# Side-chain choices in a minibinder for MqsR

The target is MqsR, a bacterial mRNA interferase: MEKGTPHCKLPVVKALVEAGQVRATASAFSGARDLGIDDLDGMCAVVLALTGADFYKSMTTHADHRVWQDVYRGKTPCGDEVYLKLTVIDGVLIVSFKEL

The starting design is a 79-residue minibinder: NLLERIARAKAKAEIRVLLMIMHRKIRQAKKRGEKDRAERIKELREKVALEFQRLYENNASAEELIALHESAKEGLAKQ

In silico complex, binder last:
Amino acid sequence: MEKGTPHCKLPVVKALVEAGQVRATASAFSGARDLGIDDLDGMCAVVLALTGADFYKSMTTHADHRVWQDVYRGKTPCGDEVYLKLTVIDGVLIVSFKEL
Amino acid sequence: NLLERIARAKAKAEIRVLLMIMHRKIRQAKKRGEKDRAERIKELREKVALEFQRLYENNASAEELIALHESAKEGLAKQ
């Protein structure tokens, strides 16, 4: 299922990230390294730079249609475009982080 | 103090941007068939990333972080 509005409000996501309540999947870390980003703090900088205009869609997982993930089209500080998928489950989980 | 915290944050961000630039230059050099240059930049990037991690983990001063950034920029300019 998909929808055109964020499941979790971006200011809430940013507050959690600023509080250090953030983690990432192995695949998100791998995608970040492909963009020249070597640590979680570098990935968080991209999240903190997001605006509402960067929102793309919200979608449920294939494994559980009750779990929503918000997708953004972000940018790294050096201008690379990033497909960024996140959810809020006990803090922020960065599910995908990869070159667009 | 606040001024030191701001300076440290700025220097960390600049080093991360430089590491991303080095990453781009490695990819570009490989695409152009410049294997020796790509390897030299890769080795430089690895050294800078390790030193950045060490400084980060040890709560290094803004001066130390700025010094790394400047040294890395000079090293990249030689490639």
């Amino acid at each position: 299922m998909e929808k055109g509005t964020p499941h979790c409000k971006l200011p809430v996501v940013k507050a959690l990230v600023e509080a250090g309540q953030v983690r990432a999947t192995a695949s998100a870390f791998s995608g970040a390294r492909d963009l020249g980003i070597d640590d979680l703090d570098g990935m968080c900088a991209v999240v903190l730079a997001l605006t509402g205009a960067d929102f793309y869609k919200s979608m449920t997982t294939h494994a559980d249609h009750r779990v929503w993930q918000d997708v953004y089209r972000g940018k790294t500080p050096c201008g690379d475009e990033v497909y960024l998928k996140l959810t809020v489950i006990d803090g922020v989980l960065i599910v995908s982080f990869k070159e667009l | 103090n606040l001024l030191e915290r701001i300076a440290r944050a700025k220097a960390k961000a600049e080093i991360r941007v430089l590491l991303m630039i080095m990453h781009r230059k490695i990819r570009q050099a490989k695409k152009r068939g410049e294997k020796d240059r790509a390897e030299r930049i890769k080795e430089l990037r690895e050294k800078v990333a390790l030193e950045f991690q060490r400084l980060y983990e040890n709560n290094a001063s803004a001066e130390e972080l700025i010094a790394l950034h400047e040294s890395a920029k000079e090293g990249l300019a030689k490639q």

The site centres on the target's Arg33 to Gly42, a largely looped stretch that includes the acidic Asp34, Asp38, Asp39 and Asp41. Alongside lie its Pro77, Cys78, Asp80 and Glu99. The binder's first helix faces the site with Arg16, Val17, Met20, His23, Arg24 and Arg27, and its second helix adds Arg45 and Tyr56.

Every structure and outcome here comes from prediction, and none has been measured. Each mutant is compared with the baseline, the best design so far, which at first is the starting design.

## 1. R16E

Replacing the binder's Arg16 with glutamate gives a mutant that is far inferior by the score. In the baseline, this first-helix arginine forms a salt bridge with the target's Asp39. The mutant has no reliable predicted pose, so its contacts cannot be read, but placing one carboxylate opposite another plausibly turns attraction into repulsion.

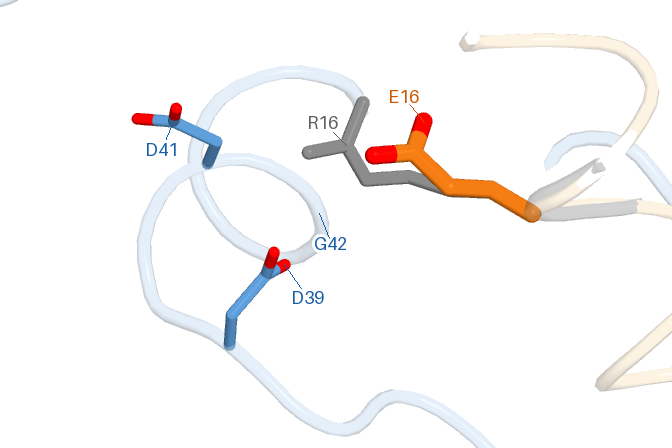
R16E laid onto the baseline pose near the target's Asp39, Asp41 and Gly42, with the old side chain gray, the new one orange and target residues blue. Throughout, dashed lines are the polar contacts of just the one model drawn; the description keeps to bonds found in a majority of the models.

## 2. M20E

By the score, M20E falls far below the baseline. The binder's Met20, one helical turn beyond Arg16, rests against the target's Ile37, Pro77 and Cys78. With glutamate, the complex cannot be placed with confidence. A flexible, nonpolar methionine suits such a patch, whereas a carboxylate would probably have to shed water without finding a compensating partner.

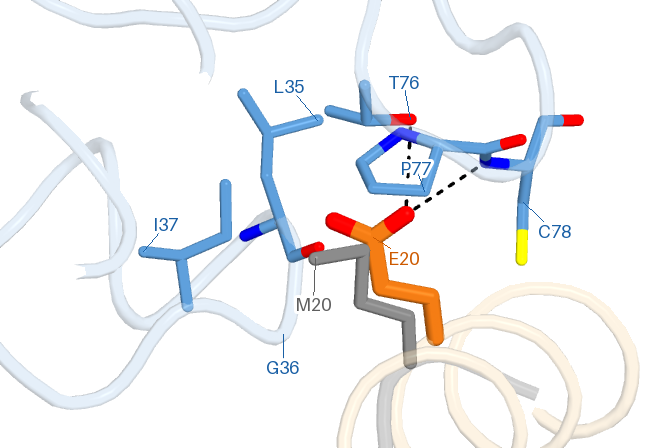
M20E with the target's Leu35 to Ile37 and Thr76 to Cys78.

## 3. R45K

The R45K mutant is far inferior by the score. From the binder's second helix, Arg45 hydrogen-bonds to the backbone of the target's Gly36 and forms a salt bridge with Asp38. Lysine keeps the charge, yet no dependable pose emerges. Arginine's longer reach and broad guanidinium group may be what lets it serve both partners at once.

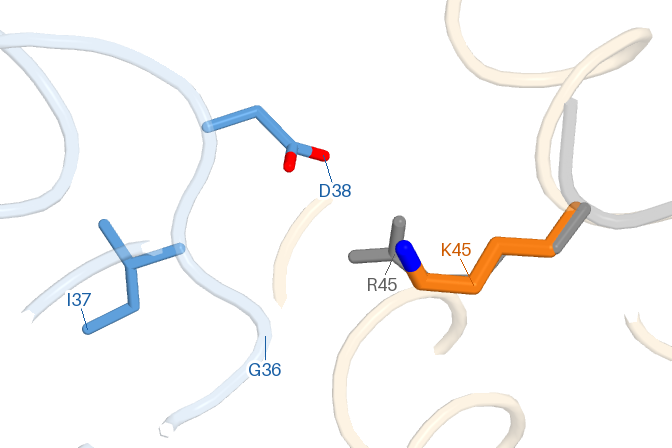
R45K laid onto the baseline pose beside the target's Gly36, Ile37 and Asp38.

## 4. R16K

Lysine in place of the binder's Arg16 scores as far inferior to the baseline. It still forms the salt bridge with the target's Asp39, so the contacts do not explain the drop. The geometry of arginine's hydrogen bonds may matter, and keeping a salt bridge is clearly no guarantee of keeping the score.

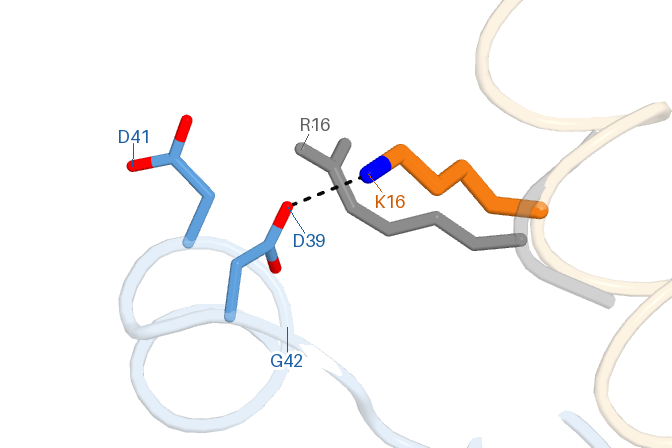
R16K with the target's Asp39, Asp41 and Gly42.

## 5. R16H

With R16H, the mutant is inferior by the score. The salt bridge to the target's Asp39 disappears, and histidine only brushes Asp39, Asp41 and Gly42. Being shorter and mostly neutral, it is probably a poor substitute for arginine. Its penalty is nevertheless smaller than lysine's, so charge alone cannot order these replacements.

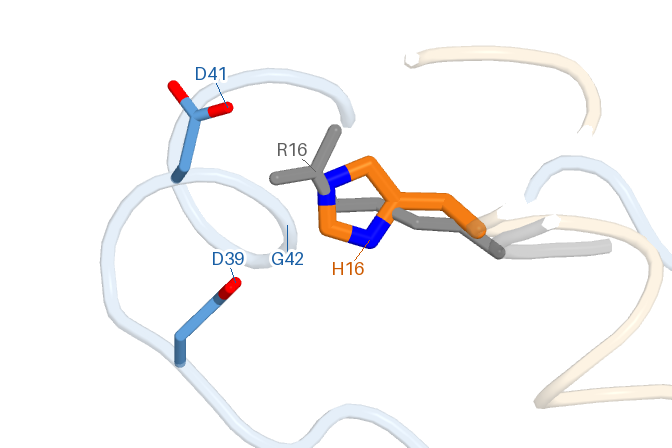
R16H with the target's Asp39, Asp41 and Gly42.

## 6. L19N

The replacement L19N proves far inferior by the score. The binder's Leu19, on the first helix, only grazes the target's Gly36 and Asp38, while asparagine makes a hydrogen bond to Asp38. Elsewhere, the binder's Lys12 gains a salt bridge with Asp41 and its Arg16 settles against Gly42, but its His23 stops packing against Asp34.

These mostly added contacts do not account for the result. One possibility is that asparagine, which favors helices much less than leucine does, unsettles the helix carrying most of the interface.

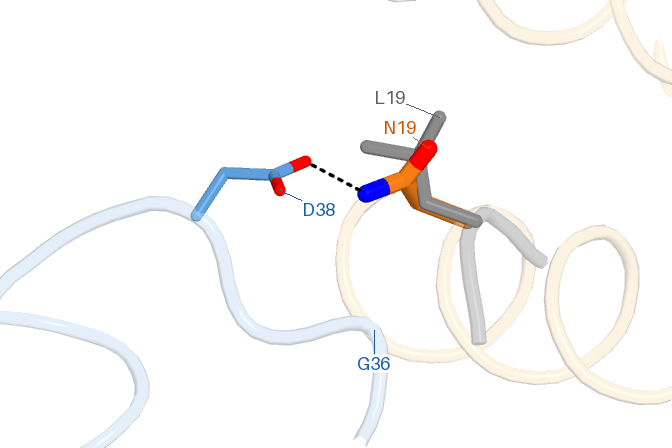
L19N with the target's Gly36 and Asp38.

## 7. H23Q

Exchanging the binder's His23 for glutamine gives a mutant that is superior by the score. Histidine lies against the target's Asp34, Leu35 and Gly36 and hydrogen-bonds to the Asp34 backbone. Glutamine keeps the packing but gives up that bond.

Its neighbors on the first helix make gains. The binder's Arg27 now bonds to the Asp34 backbone and forms a salt bridge with the target's Asp80, and Met20 extends its packing to Gly36. A slimmer, more flexible side chain may let them seat better. H23Q is carried into the baseline.

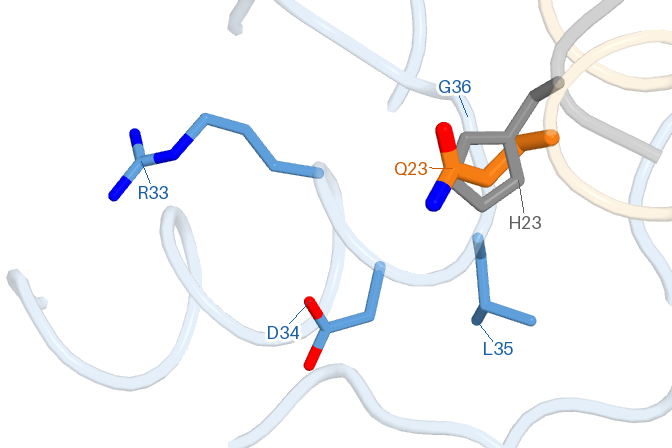
H23Q with the target's Arg33, Asp34, Leu35 and Gly36.

## 8. Y56R

By the score, Y56R is far superior to the baseline. On the binder's second helix, Tyr56 donates a hydrogen bond to the target's Asp41. Arginine instead forms a salt bridge with Asp39, which the binder's Arg16 also engages. Trading a neutral hydroxyl for a positive group probably suits this cluster of carboxylates. The baseline now carries H23Q/Y56R.

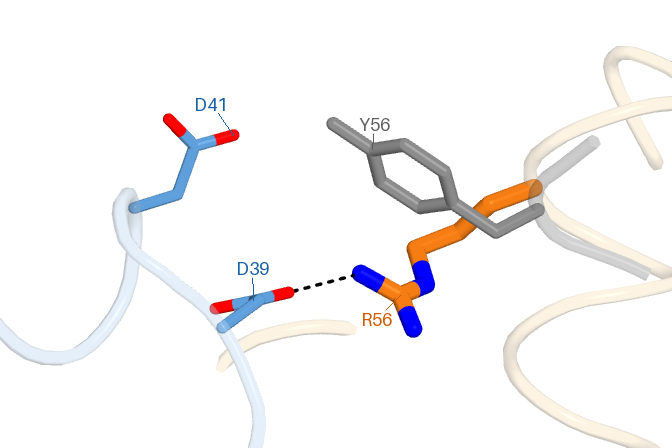
Y56R with the target's Asp39 and Asp41.

## 9. Q23L

The Q23L mutant comes out far inferior by the score. The binder's Gln23 packs along the target's Asp34, Leu35 and Gly36, but leucine yields no trustworthy pose. Packing does not always call for a hydrophobic residue: this stretch presents polar backbone groups, which may accommodate an amide better than a branched hydrocarbon.

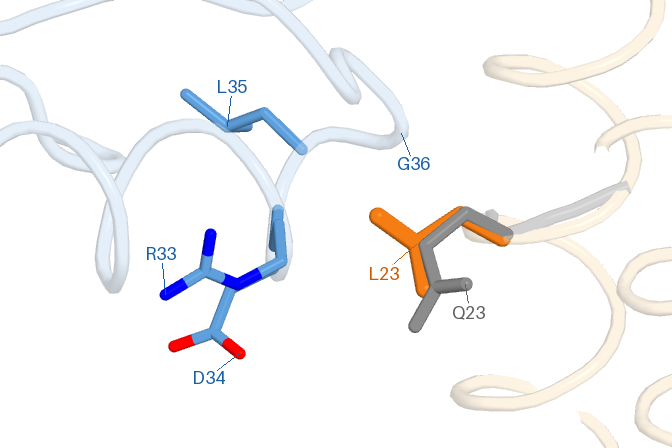
Q23L laid onto the baseline pose beside the target's Arg33 to Gly36.

## 10. K42L

K42L leaves the score essentially level, and the baseline is retained. Neither lysine nor leucine at this position in the binder's second helix makes a lasting contact with the target. Removing a positive charge seems to cost little when that charge has no partner across the interface.

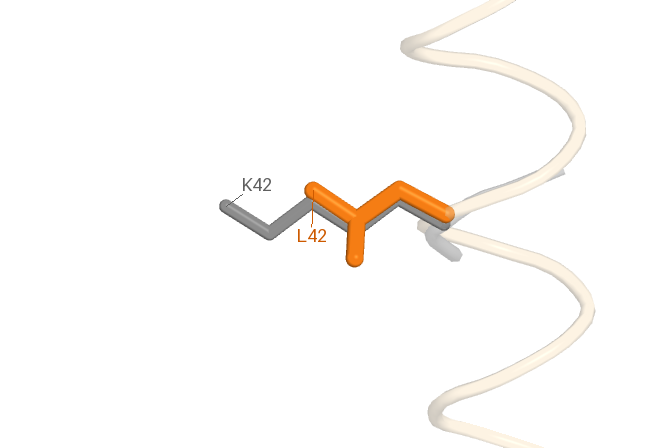
K42L, with no target residue close enough to be drawn.

## 11. R45K

Made on the H23Q/Y56R baseline, R45K is again far inferior by the score. Here the binder's Arg45 packs against the target's Gly36, bonds to its backbone and pairs with Asp38. Lysine holds no steady contact at all, and the binder's Met20 also loses Gly36.

The binder's Arg16 gains a salt bridge with Asp41 and its Arg24 packs against Cys78, but these evidently do not compensate. The result supports the inference that position 45 needs arginine's shape as well as its charge.

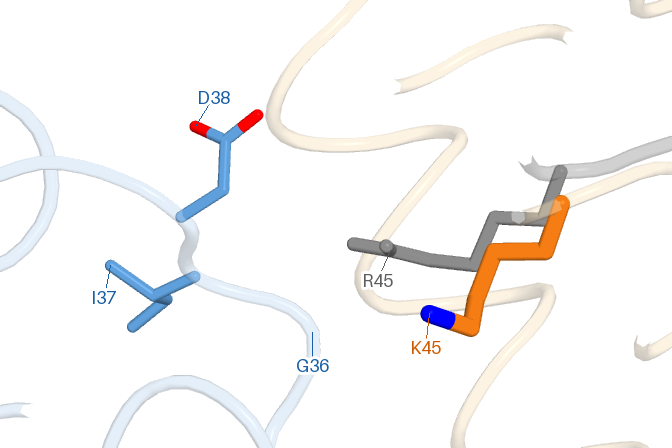
R45K with the target's Gly36, Ile37 and Asp38.

## 12. R24M

Methionine in place of the binder's Arg24 is far inferior by the score. This first-helix arginine hydrogen-bonds to the backbone of the target's Cys78 and forms a salt bridge with Asp80. Methionine is long and flexible too, but has neither the charge nor the donors, and it makes no stable contact. Losing this anchor probably outweighs the salt bridge that the binder's Arg16 gains with Asp41.

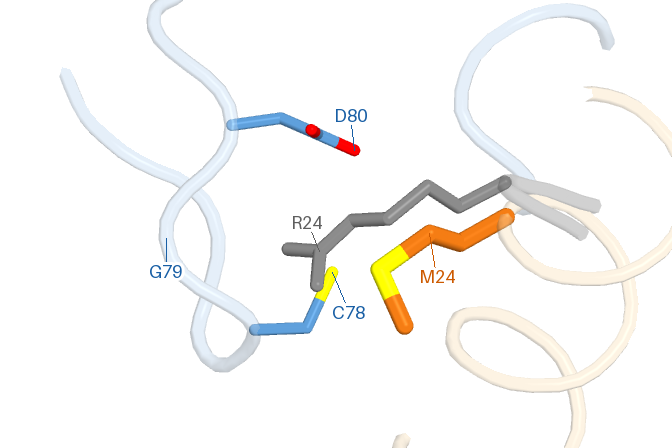
R24M with the target's Cys78, Gly79 and Asp80.

## 13. R45E

The score places R45E far below the baseline. The binder's Arg45 normally engages the target's Gly36 and Asp38, and with glutamate the prediction settles on no convincing pose. Glutamate cannot donate a hydrogen bond to the backbone and would be expected to repel Asp38. Like lysine, it lacks the guanidinium group that seems important here.

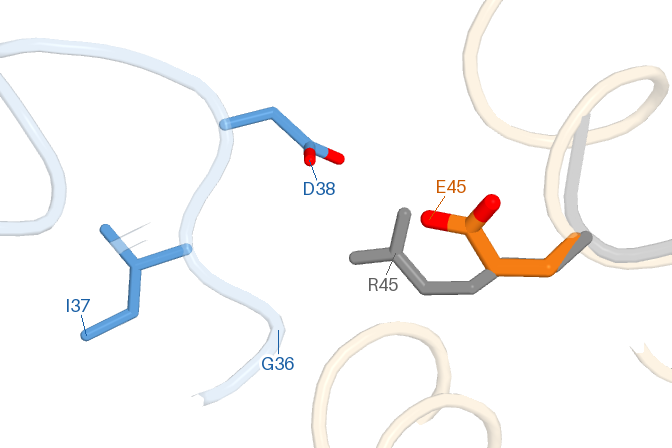
R45E laid onto the baseline pose beside the target's Gly36, Ile37 and Asp38.

## 14. R16E

On the H23Q/Y56R baseline, R16E is inferior by the score. The binder's Glu16 has no persistent target contact, and its Arg56 also lets go of the target's Asp39, so both salt bridges to that residue vanish. The binder's Val17 gains packing against Pro77 and Cys78. The penalty is milder than on the starting design, perhaps because the rest of the interface now holds the pose better.

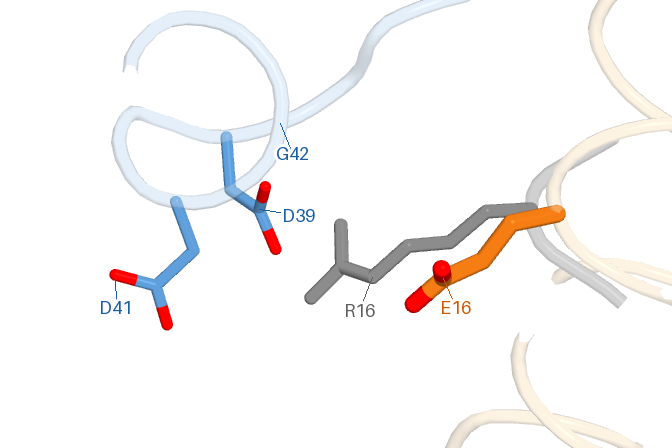
R16E with the target's Asp39, Asp41 and Gly42.

## 15. R56L

Leucine at the binder's position 56 makes the mutant inferior by the score. Where arginine forms a salt bridge with the target's Asp39, leucine makes only glancing contact. Taken with the earlier tyrosine, this suggests that the position benefits from a long, positive side chain more than from bulk.

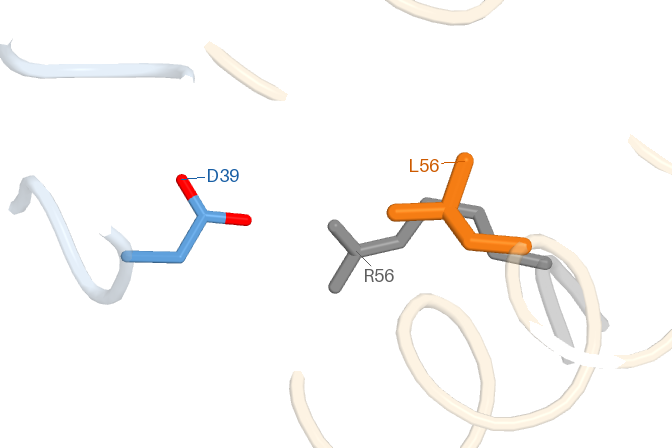
R56L with the target's Asp39.

## 16. R16D

The R16D mutant scores as inferior to the baseline. Short and negatively charged, aspartate loses Arg16's salt bridge to the target's Asp39 and finds no steady partner. The binder's Val17 picks up packing against Pro77, as it does with glutamate, but this nonpolar contact again appears insufficient to cover the loss.

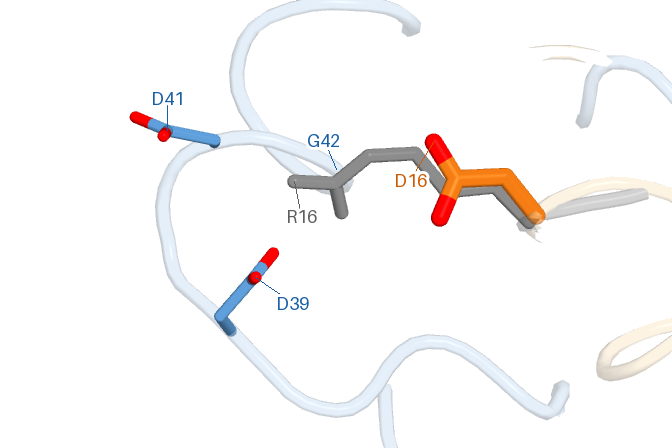
R16D with the target's Asp39, Asp41 and Gly42.

## 17. R27E

By the score, R27E is far inferior. In the baseline, the binder's Arg27 spans the two segments of the site, bonding to the backbone of the target's Asp34 and pairing with Asp80. The mutant's placement is too uncertain to interpret. Glutamate can supply neither interaction, and nearby Asp34, Asp80 and Glu99 on the target probably repel it.

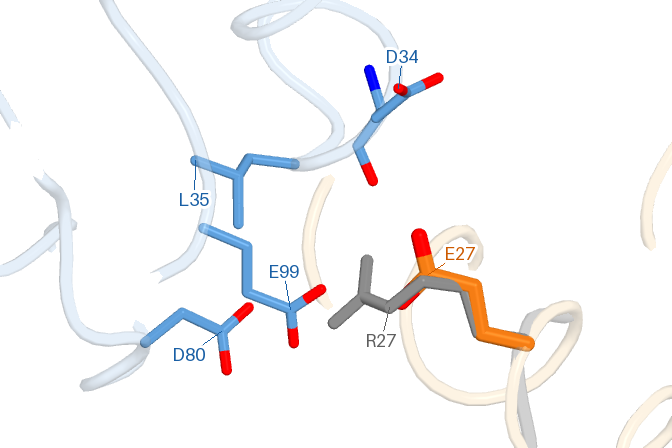
R27E laid onto the baseline pose near the target's Asp34, Leu35, Asp80 and Glu99.

## 18. R16N

Replacing the binder's Arg16 with asparagine is inferior by the score. The salt bridge to the target's Asp39 goes, and the short amide keeps no regular contact. Because asparagine is neutral, repulsion cannot be the whole explanation at this position. With lysine, histidine, glutamate and aspartate also falling short, arginine's combination of reach, charge and donor geometry is the likely advantage.

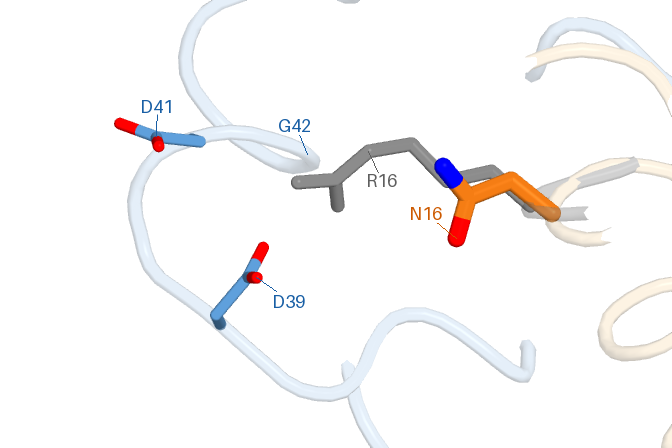
R16N with the target's Asp39, Asp41 and Gly42.

## 19. Q23H

Q23H, which restores the original histidine while keeping Arg56, is far inferior by the score. Like glutamine, histidine packs against the target's Asp34, Leu35 and Gly36, and it regains its bond to the Asp34 backbone. The binder's Arg16 also adds a salt bridge with Asp41.

However, the binder's Arg27 loses both the Asp34 backbone and Asp80, and its Met20 loses Gly36. These are exactly the contacts that arrived with H23Q, which strengthens the inference that glutamine helps through its neighbors.

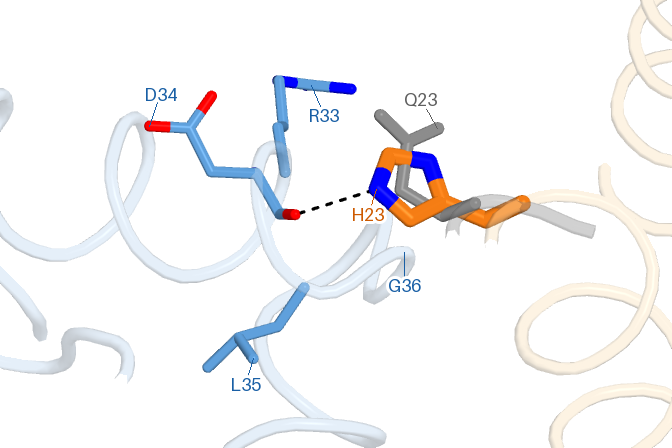
Q23H with the target's Arg33, Asp34, Leu35 and Gly36.

## What MqsR wants from a binder

The best design is H23Q/Y56R, which is far superior to the start by the score and has a confidently predicted interface.

Its sequence is: NLLERIARAKAKAEIRVLLMIMQRKIRQAKKRGEKDRAERIKELREKVALEFQRLRENNASAEELIALHESAKEGLAKQ

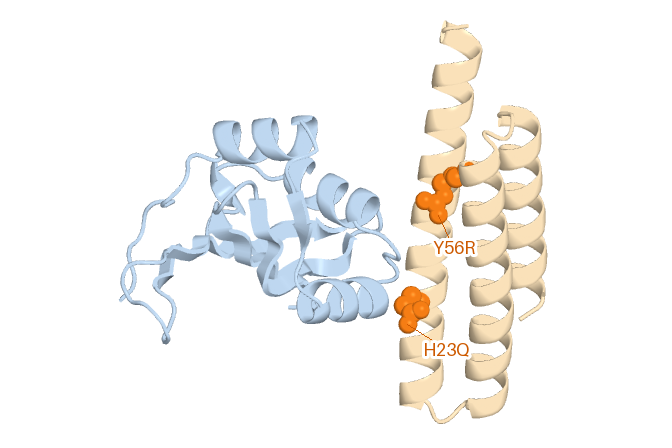
The final complex, with the target pale blue, the binder pale orange and the side chains that differ from the start as orange spheres.

The predictions favor arginines placed against the target's acidic residues. The binder's Arg16 and Arg56 share Asp39. Three others each combine a salt bridge with a backbone hydrogen bond: Arg45 with the target's Asp38 and Gly36, Arg24 with Asp80 and Cys78, and Arg27 with Asp80 and Asp34.

Between these anchors, the predictions favor nonpolar methionine at binder position 20, covering the target's Gly36, Ile37, Pro77 and Cys78. At position 23 they favor glutamine, which lies along the target's Asp34 to Gly36 and appears to leave room for the binder's Arg27. Position 42, off the interface, tolerates leucine.

The predictions argue against acidic residues at binder positions 16, 20, 27 and 45, and against treating lysine as equivalent to arginine at 16 or 45. They also disfavor the nonpolar replacements tried at 23, 24 and 56, histidine at 23, and asparagine for Leu19. An extra hydrogen bond is not enough to recommend a replacement, which is best judged by its effect on the whole interface.